Mutational analysis of a minibinder against a toluene tolerance protein

The target is a toluene tolerance protein from an unclassified member of the Porticoccaceae. Its binding site is assembled from helices, strands and loops, and mixes aromatic and aliphatic side chains with polar and charged ones. All structures and binding effects here are model predictions, so experiments might show something different.

Target sequence: MDDIMTRFKKIIGGLWLCFSILGAAHNASAEVLEQNPFDNIEQMTTKVIAIIAEHKDQYPSNEVVYFHALDRLMGEYVDFSRIAGRVMGVHSKASSADQRGRFIALFREGLVETYGRGLMSYGDEKIVLVNREALDPKIRAIKVLQQIRSATAIYPLEYWVARKKTGEWKVINVVLNGINLESIFKSQFTKAAQKSSANLDEVIDSWLKSAD

Starting minibinder, 66 residues: MSDEEEKEVLKEIEELIEFFEKKAKESKDSIFGLGLAQVLAVVKNITDPEDIRETLKEIRSKFEKQ

A model of the two together, with the target as the first chain:
């Protein structure tokens, strides 16, 4: 009798926690849900917009704090190691682990700073996901299509996302208004490597040399 | 490439950059701020003026199709 009542009280306590968890789930919890990549990209979009809104009034004097916040968020949603490797192309296999690690860090920093500055132009556009579908659990890579809808025009924004073995979906490429970012950066890396006679240290060390 | 030809290429690059700077400043569409970011990334990473010009022209063509 007492053992049954103890088990029943544990079940009831669990139900109270379930109500709290359900309420948190309605607020789009940052667990990076294993549900599907469409929810993942919508959550990322919402969080990027929130970071912009939080920092815009003091920008650019708060630039360091803004880039740090954006970098933390992008670390949750973007597979920078995989993108950097694809950007290095054929030179990735010729590189040392130290060269790859340095490039990944520089590439990530450069992307956050360059596109972080560009994101400060965000105003009142609606960002709409247009290809949501039920997902086969066996699919490990898919394209997520968004539209940036302004008062005057619609601009395509496409994410290539892949599921890691650990279960989270991460961005592995972006196609911004028809410009494939991997293709652009890979072309740049390949041309720099050709001109340096494949001196990868020279290419990596100069990758994010600011003209500013 | 001759010095005169290189001067002409560099002038075209500056005009392409100015196009995006003007659009990013004047337009309320955030895409032009991201377009300027892409242009600046190209200029930082490519040293050959002809390659820069060719890449920036491709980027501009995508932004003018709207």
């Amino acid at each position: 009798m007492d053992d049954i009542m103890t088990r029943f009280k544990k079940i009831i306590g669990g139900l109270w926690l379930c109500f709290s968890i359900l309420g948190a789930a309605h607020n789009a919890s940052a667990e990076v849900l294993e549900q599907n990549p469409f929810d993942n990209i919508e959550q990322m979009t919402t969080k990027v917009i929130a970071i912009i809104a939080e920092h815009k009034d003091q920008y650019p004097s708060n630039e360091v704090v803004y880039f740090h916040a954006l970098d933390r968020l992008m670390g949750e949603y973007v597979d920078f190691s995989r993108i950097a490797g694809r950007v290095m192309g054929v030179h990735s296999k010729a590189s040392s682990a130290d060269q790859r690690g340095r490039f990944i860090a520089l590439f990530r920093e450069g992307l956050v700073e360059t596109y972080g500055r560009g994101l400060m132009s965000y105003g009142d556009e609606k960002i709409v996901l247009v290809n949501r579908e039920a997902l086969d659990p066996k699919i490990r890579a898919i394209k997520v299509l968004q539209q940036i809808r302004s008062a005057t025009a619609i601009y395509p924004l496409e994410y290539w996302v892949a599921r890691k073995k650990t279960g989270e979906w991460k961005v592995i490429n972006v196609v911004l208004n028809g410009i494939n970012l991997e293709s652009i950066f890979k072309s740049q890396f390949t041309k720099a490597a050709q001109k340096s006679s494949a001196n990868l240290d020279e290419v990596i060390d100069s990758w994010l040399k600011s003209a500013d | 490439m001759s010095d005169e030809e290189e001067k002409e290429v560099l002038k075209e690059i500056e005009e392409l950059i100015e196009f995006f700077e003007k659009k990013a400043k004047e337009s309320k569409d955030s895409i032009f701020g991201l377009g300027l970011a892409q242009v600046l990334a190209v200029v930082k990473n490519i040293t050959d003026p002809e390659d820069i010009r060719e890449t920036l022209k491709e980027i501009r063509s995508k932004f003018e199709k709207q």

The binder lays its second helix across the site, with further contacts from the flanking loops and its third helix. Each step makes one mutation in the best design so far and is compared with that design.

Step 1. A37K replaces an alanine in the binder's second helix that rests against target T114 and Y115. The mutation is predicted to impair binding severely and is discarded. The variant has no reliable bound structure, so its contacts are unknown. The position probably offers too little room for a long, charged side chain.

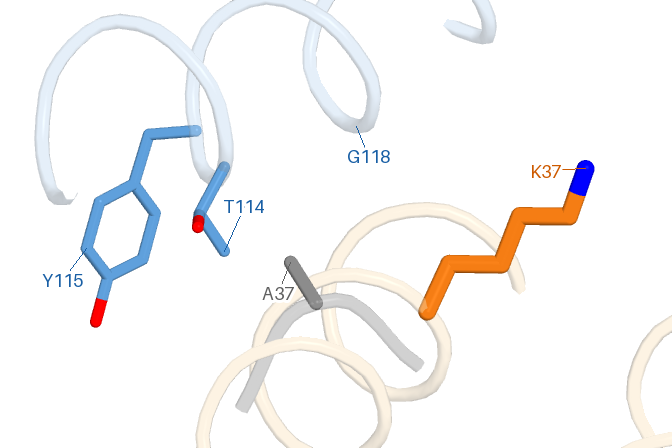
Binder mutation A37K beside target T114, Y115 and G118, with the old side chain in gray, the new one in orange and target residues in blue. Only one of the repeated predictions is pictured each time, with dashes for its possible hydrogen bonds; only those that persist from model to model count as bonds in the text.

Step 2. L34Y changes a second-helix leucine that sits against target G118, L119 and L176. Predicted binding is greatly impaired, and the leucine stays. Of these partners the tyrosine keeps only L176, while binder D29 loses its hydrogen bond to target T152 and binder I31 parts from target N177. The larger, polar-tipped ring likely fits this nonpolar patch poorly and displaces its neighbors.

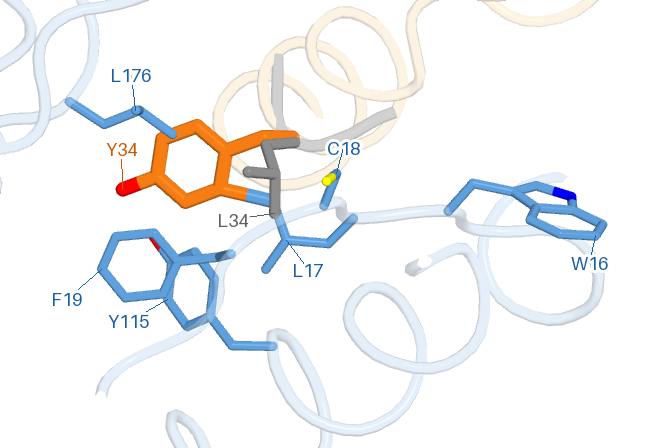
L34Y, with the old binder overlaid on the new pose and target residues including F19, Y115 and L176.

Step 3. D29P alters the loop leading into the second helix, where the aspartate hydrogen-bonds to target S150, T152 and Y155, leans on Y155 and lies near the like-charged target E125. This is predicted to impair binding heavily, so the starting design stands. No dependable pose emerges. Proline cannot make the aspartate's side-chain hydrogen bonds and also restricts the backbone, and either may contribute.

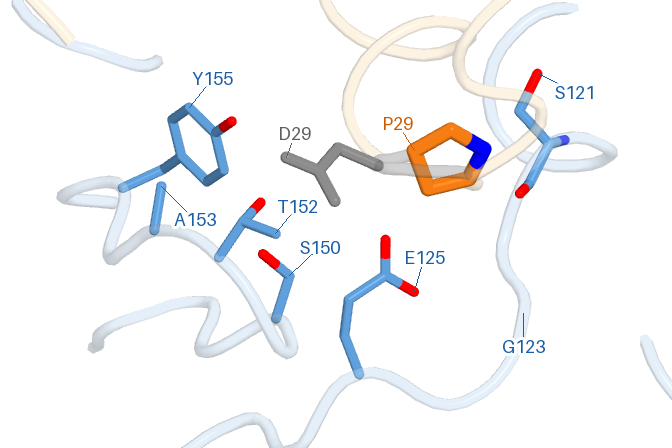
The D29P variant overlaid on the earlier design's pose, near target E125, S150, T152 and Y155.

Step 4. L34Q puts a polar amide in place of the leucine that contacts target G118, L119 and L176. A large impairment of binding is predicted, and the mutation is dropped. The binder cannot be placed with confidence. Together with the tyrosine result, this suggests that the patch needs both the nonpolar character and the moderate size of leucine.

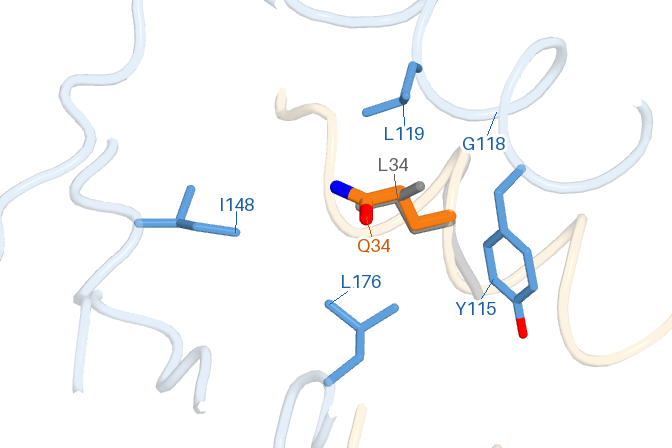
L34Q among target Y115, G118, L119, I148 and L176.

Step 5. K28F replaces a binder loop lysine that only grazes target E125. It is predicted to impair binding sharply and is not kept. The variant yields no trustworthy complex, and the lysine's marginal contact does not explain so large an effect. A bulky aromatic group may disturb the loop that presents binder D29.

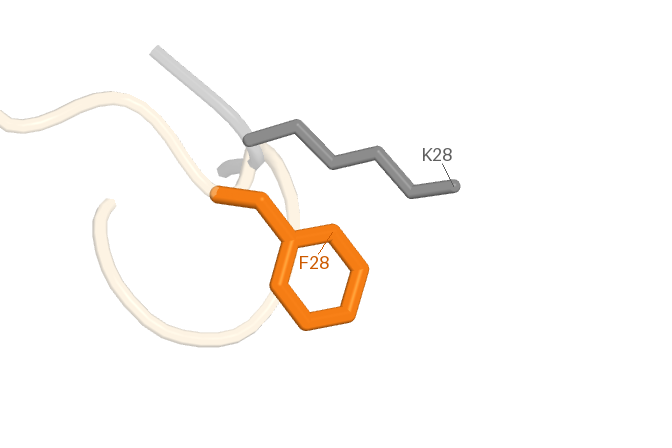
The K28F variant overlaid on the earlier design's pose, with no target residue close enough to draw.

Step 6. Q38E acidifies a second-helix glutamine that hydrogen-bonds to target Y115. The change is predicted to impair binding, and glutamine remains. The glutamate lies against target Y115, L176 and I179 without that hydrogen bond, and binder I31 loses contact with target N177. A negative charge in such nonpolar surroundings probably gives up water without gaining a partner in return.

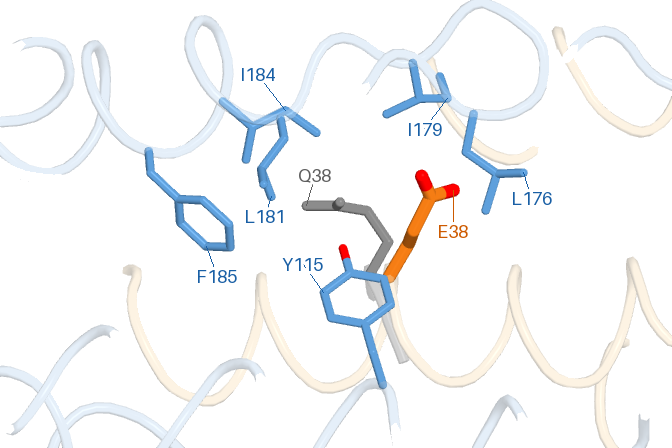
Q38E with target residues including Y115, L176 and I179.

Step 7. I31K changes an isoleucine near the start of the second helix, nestled against target Y155, L176 and N177. Binding is predicted to be strongly impaired, leaving the starting design as the best so far. The bound arrangement is too uncertain to read. The likely cause is the exchange of a branched hydrophobic group for a charge beside aromatic and aliphatic target side chains.

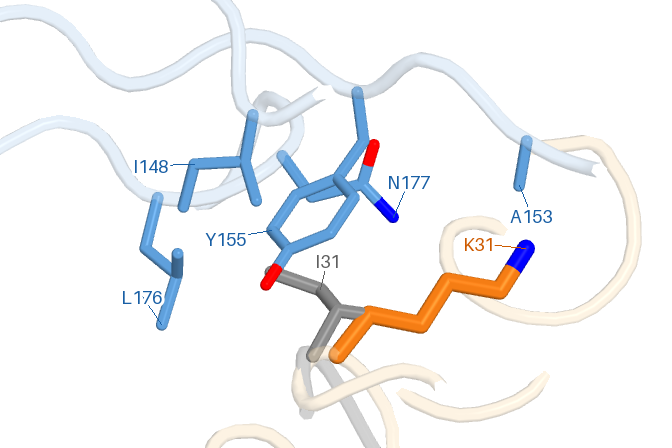
I31K beside target I148, A153, Y155, L176 and N177.

Step 8. K28G removes the side chain of the loop lysine that brushes target E125. This mutation is predicted to improve binding and is carried forward. The glycine itself still hardly meets E125, but contacts appear at the far end of the second helix: binder V42 gains a backbone hydrogen bond with target Q188, and binder K44 hydrogen-bonds to target T114 and touches L208. Glycine may permit a loop shape that seats the helix better, one less accessible to lysine or phenylalanine.

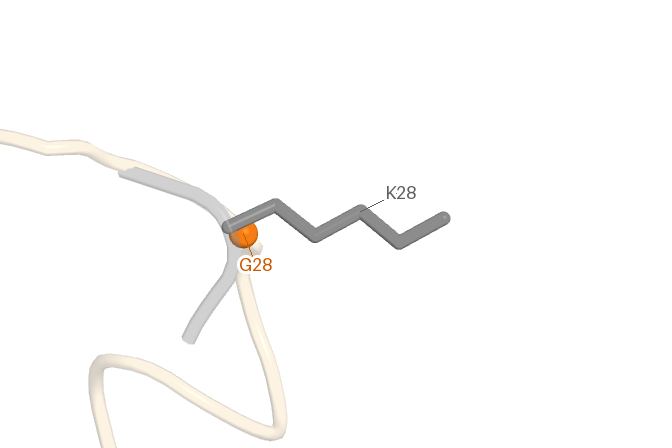
K28G, with no target residue near enough to be shown.

Step 9. A41Q, made in the K28G design, lengthens a second-helix alanine that rests on target F185. The prediction is impaired binding, so alanine is retained. The glutamine keeps F185, reaches target T114 and hydrogen-bonds to target Q188, and binder S30 gains a backbone hydrogen bond with target S121. However, the hydrogen bonds that binder V42 and K44 made with Q188 and T114 disappear. The longer side chain seems to compete with its neighbors for the same partners.

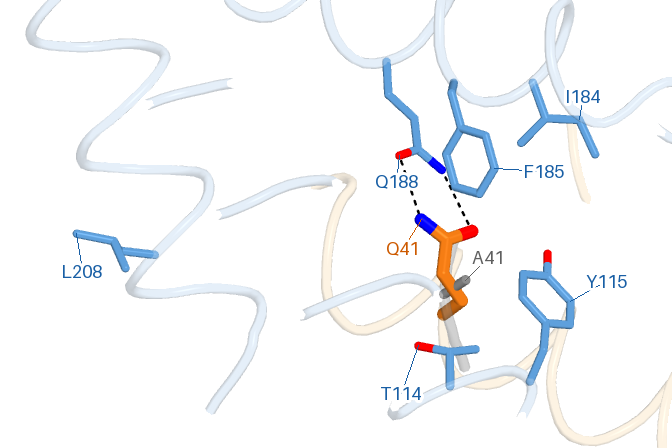
A41Q with target residues including T114, F185 and Q188.

Step 10. I46F changes the loop after the second helix, at an isoleucine with no persistent target contact in the best design so far. Predicted binding improves, and I46F joins K28G. The phenylalanine makes only glancing contact with target Q188, which does not account for the gain. An effect on the binder's own packing or loop shape is possible.

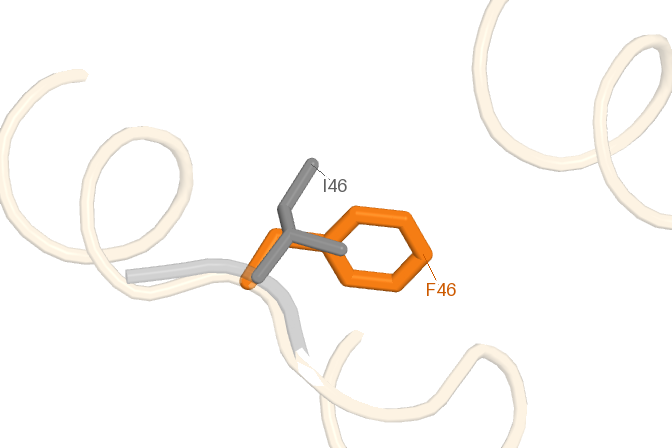
I46F, with no target residue within drawing distance.

Step 11. A41Q is now made in the design carrying K28G and I46F, where the alanine still meets target F185. It is predicted to impair binding severely and is rejected. Here the glutamine has no lasting target contact. Binder A37 separates from target Y115, binder Q38 from target I179, and binder V42 loses its backbone hydrogen bond with target Q188. Both results at position 41 suggest that a small residue lets the helix lie close to the target.

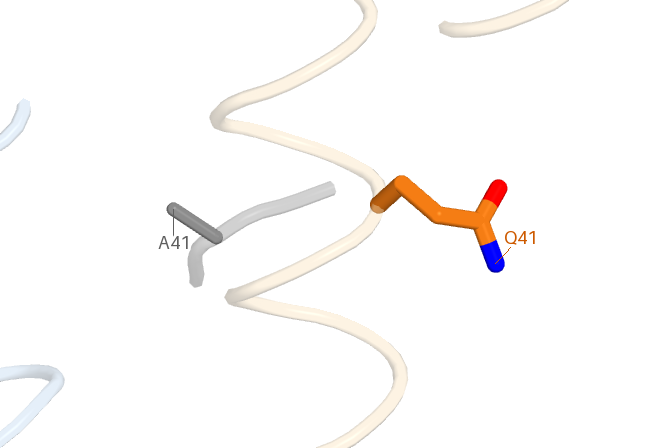
A41Q, with the old binder overlaid on the new pose and no target residue close enough to draw.

Step 12. S27E replaces a serine at the end of the binder's first helix that lightly touches target T152. The mutation is predicted to impair binding and is set aside. The glutamate finds no stable partner, and binder D29 loses its hydrogen bond to T152. Binder Q38 also trades its hydrogen bond to target Y115 for contact with target L176 and L181. A larger, acidic residue near D29 may shift the loop and the helix that follows.

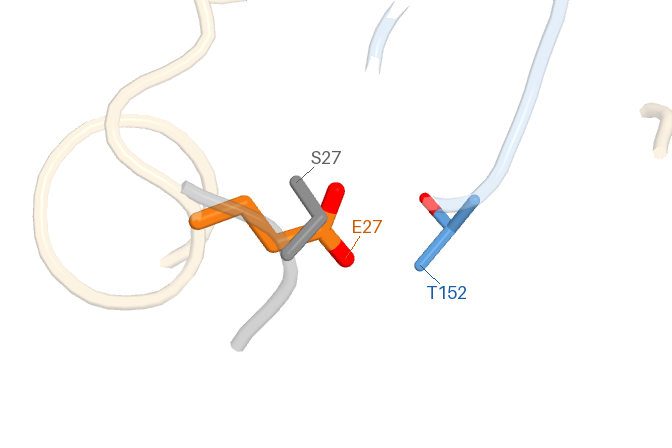
S27E beside target T152.

Step 13. S30R changes the first residue of the second helix, a serine that lies against target S121 and Y122 and forms backbone and side-chain hydrogen bonds with target E125. A major impairment of binding is predicted, and the serine stays. The arginine keeps the packing and backbone bond and reaches target G123, but loses the side-chain bond and approaches the positive target K56. Hydrogen bonds from binder Q38 to target Y115 and from binder N45 to target Q188 vanish, as does the contact of binder I31 with target N177. Bulk and charge repulsion plausibly unsettle the whole helix.

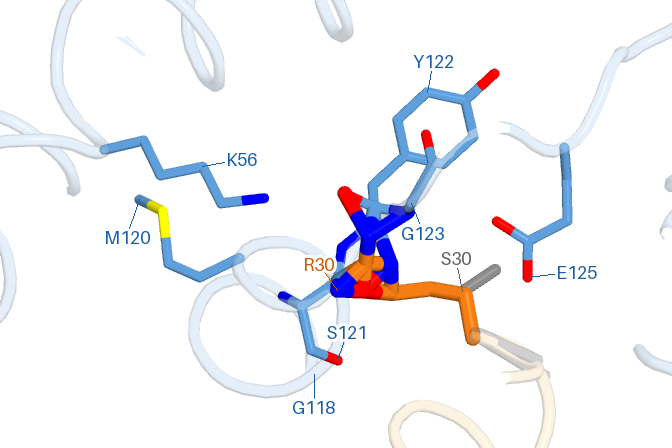
S30R with target residues including K56, S121, Y122, G123 and E125.

Step 14. Q38T shortens the glutamine that hydrogen-bonds to target Y115 and touches target I179. This is predicted to improve binding, and the best design so far now carries K28G, Q38T and I46F. The threonine keeps the Y115 bond but no longer reaches I179. Binder I31 gains contact with target L176, binder S30 loses its packing against target S121, and binder D51 swaps a salt bridge with target K191 for a hydrogen bond to target S187. A compact, neutral side chain probably satisfies Y115 with less crowding and less flexibility to give up.

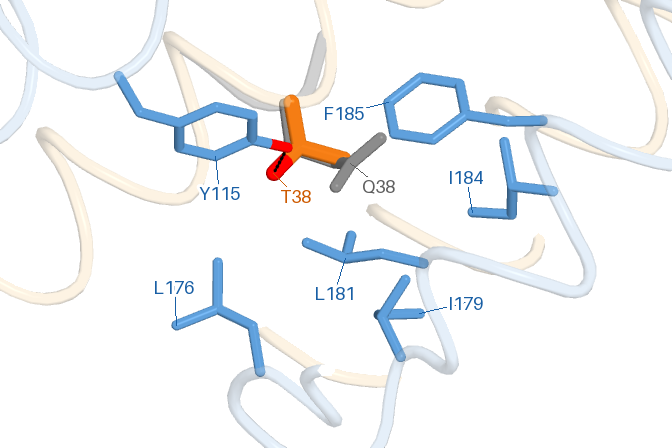
Q38T with target residues including Y115, L176 and I179.

Step 15. D29P is made in this triple mutant, again replacing the aspartate that hydrogen-bonds to target S150, T152 and Y155. Predicted binding is impaired, so the aspartate is kept. The proline instead lies against target S121 and E125 and forms a backbone hydrogen bond with S121. Binder I31 gains target I148, but binder L34 leaves target G118, and binder S30 and D51 lose their hydrogen bonds with target S121 and S187, respectively. The new contacts apparently do not make up for the aspartate's polar network.

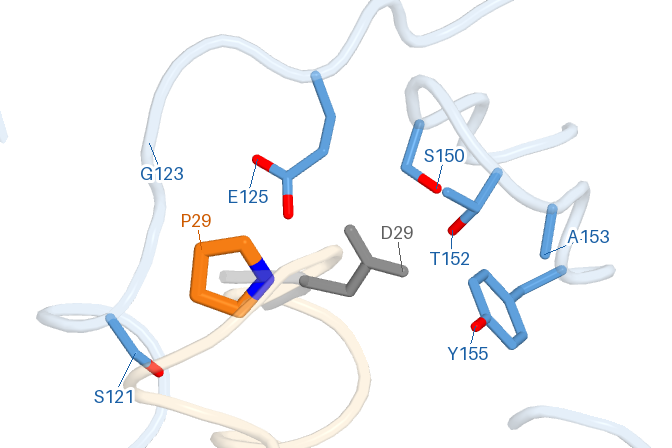
D29P near target S121, E125, S150, T152 and Y155.

Step 16. S30A removes the hydroxyl of a serine that now touches target Y122, has backbone hydrogen bonds with target S121 and E125, and bonds to E125 through its side chain. Binding is predicted to be essentially unchanged, and the mutation is not adopted. Alanine preserves the Y122 contact and the backbone bond with E125. The hydroxyl thus appears dispensable, which suggests that arginine's penalty comes from its size or charge.

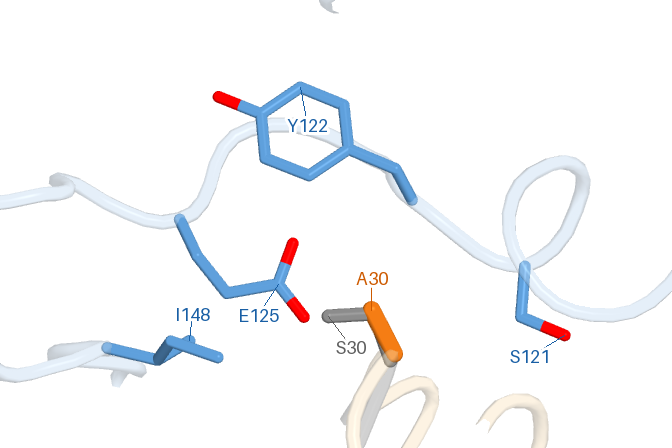
S30A beside target S121, Y122, E125 and I148.

Step 17. T38R puts a long, basic side chain in place of the threonine that hydrogen-bonds to target Y115. It is predicted to impair binding greatly, and threonine remains. The arginine abandons Y115 and lies against target I179, I184 and F185. Binder D51 regains its salt bridge with target K191, but binder F32 parts from target Y155, and binder K44 and N45 lose their hydrogen bonds to target T114 and Q188. As with glutamate, a charge among hydrophobic residues and the missing Y115 bond are the likely costs.

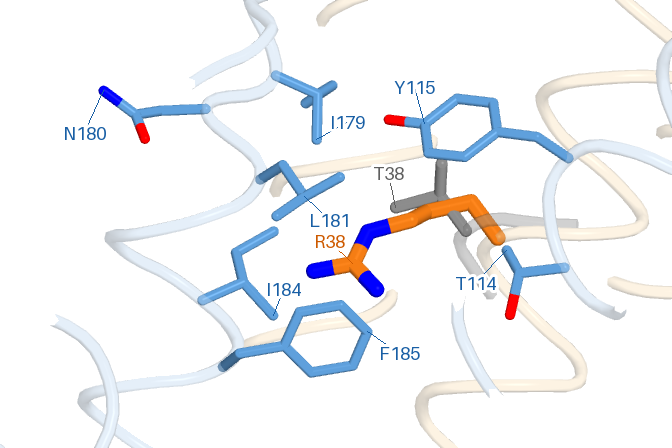
T38R with target residues including Y115, I179, I184 and F185.

The best design overall carries K28G, Q38T and I46F. It is predicted to bind far better than the starting design, and its interface is modelled with confidence.

Final sequence: MSDEEEKEVLKEIEELIEFFEKKAKESGDSIFGLGLATVLAVVKNFTDPEDIRETLKEIRSKFEKQ

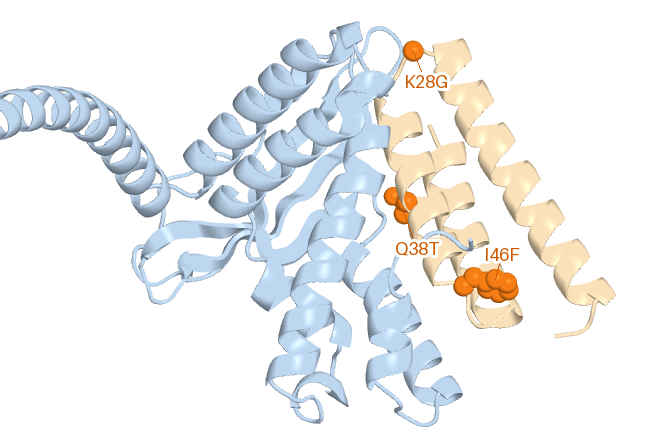
The whole final complex, with the target in pale blue, the binder in pale orange and the side chains that differ from the start as orange spheres.

For this target, the predictions favor a closely seated second helix with a compact, largely nonpolar face. Binder I31 and L34 supply aliphatic side chains, the first against target Y155, L176 and N177 and the second against target G118, L119 and L176. Alanine is favored at binder positions 37 and 41, which face target T114, Y115 and F185. Between them, position 38 does best with a short, neutral hydrogen-bonding partner for target Y115, such as threonine.

Polar contacts hold both ends of the helix in the model. Binder D29 bonds to target S150, T152 and Y155, next to a small residue at position 30, where serine and alanine serve about equally. At the other end, binder V42, K44 and N45 engage target T114, Q188 and L208, while the third helix covers target I179 and I184, although these binder positions are untested by mutation. In the binder's loops, glycine at 28 and phenylalanine at 46 are favored despite scarcely meeting the target.

The predictions disfavor lysine at binder positions 31 and 37, either charge at 38, tyrosine or glutamine at 34, and glutamine at 41. Around the start of the second helix, they also weigh against glutamate at 27, phenylalanine at 28, proline at 29 and arginine at 30.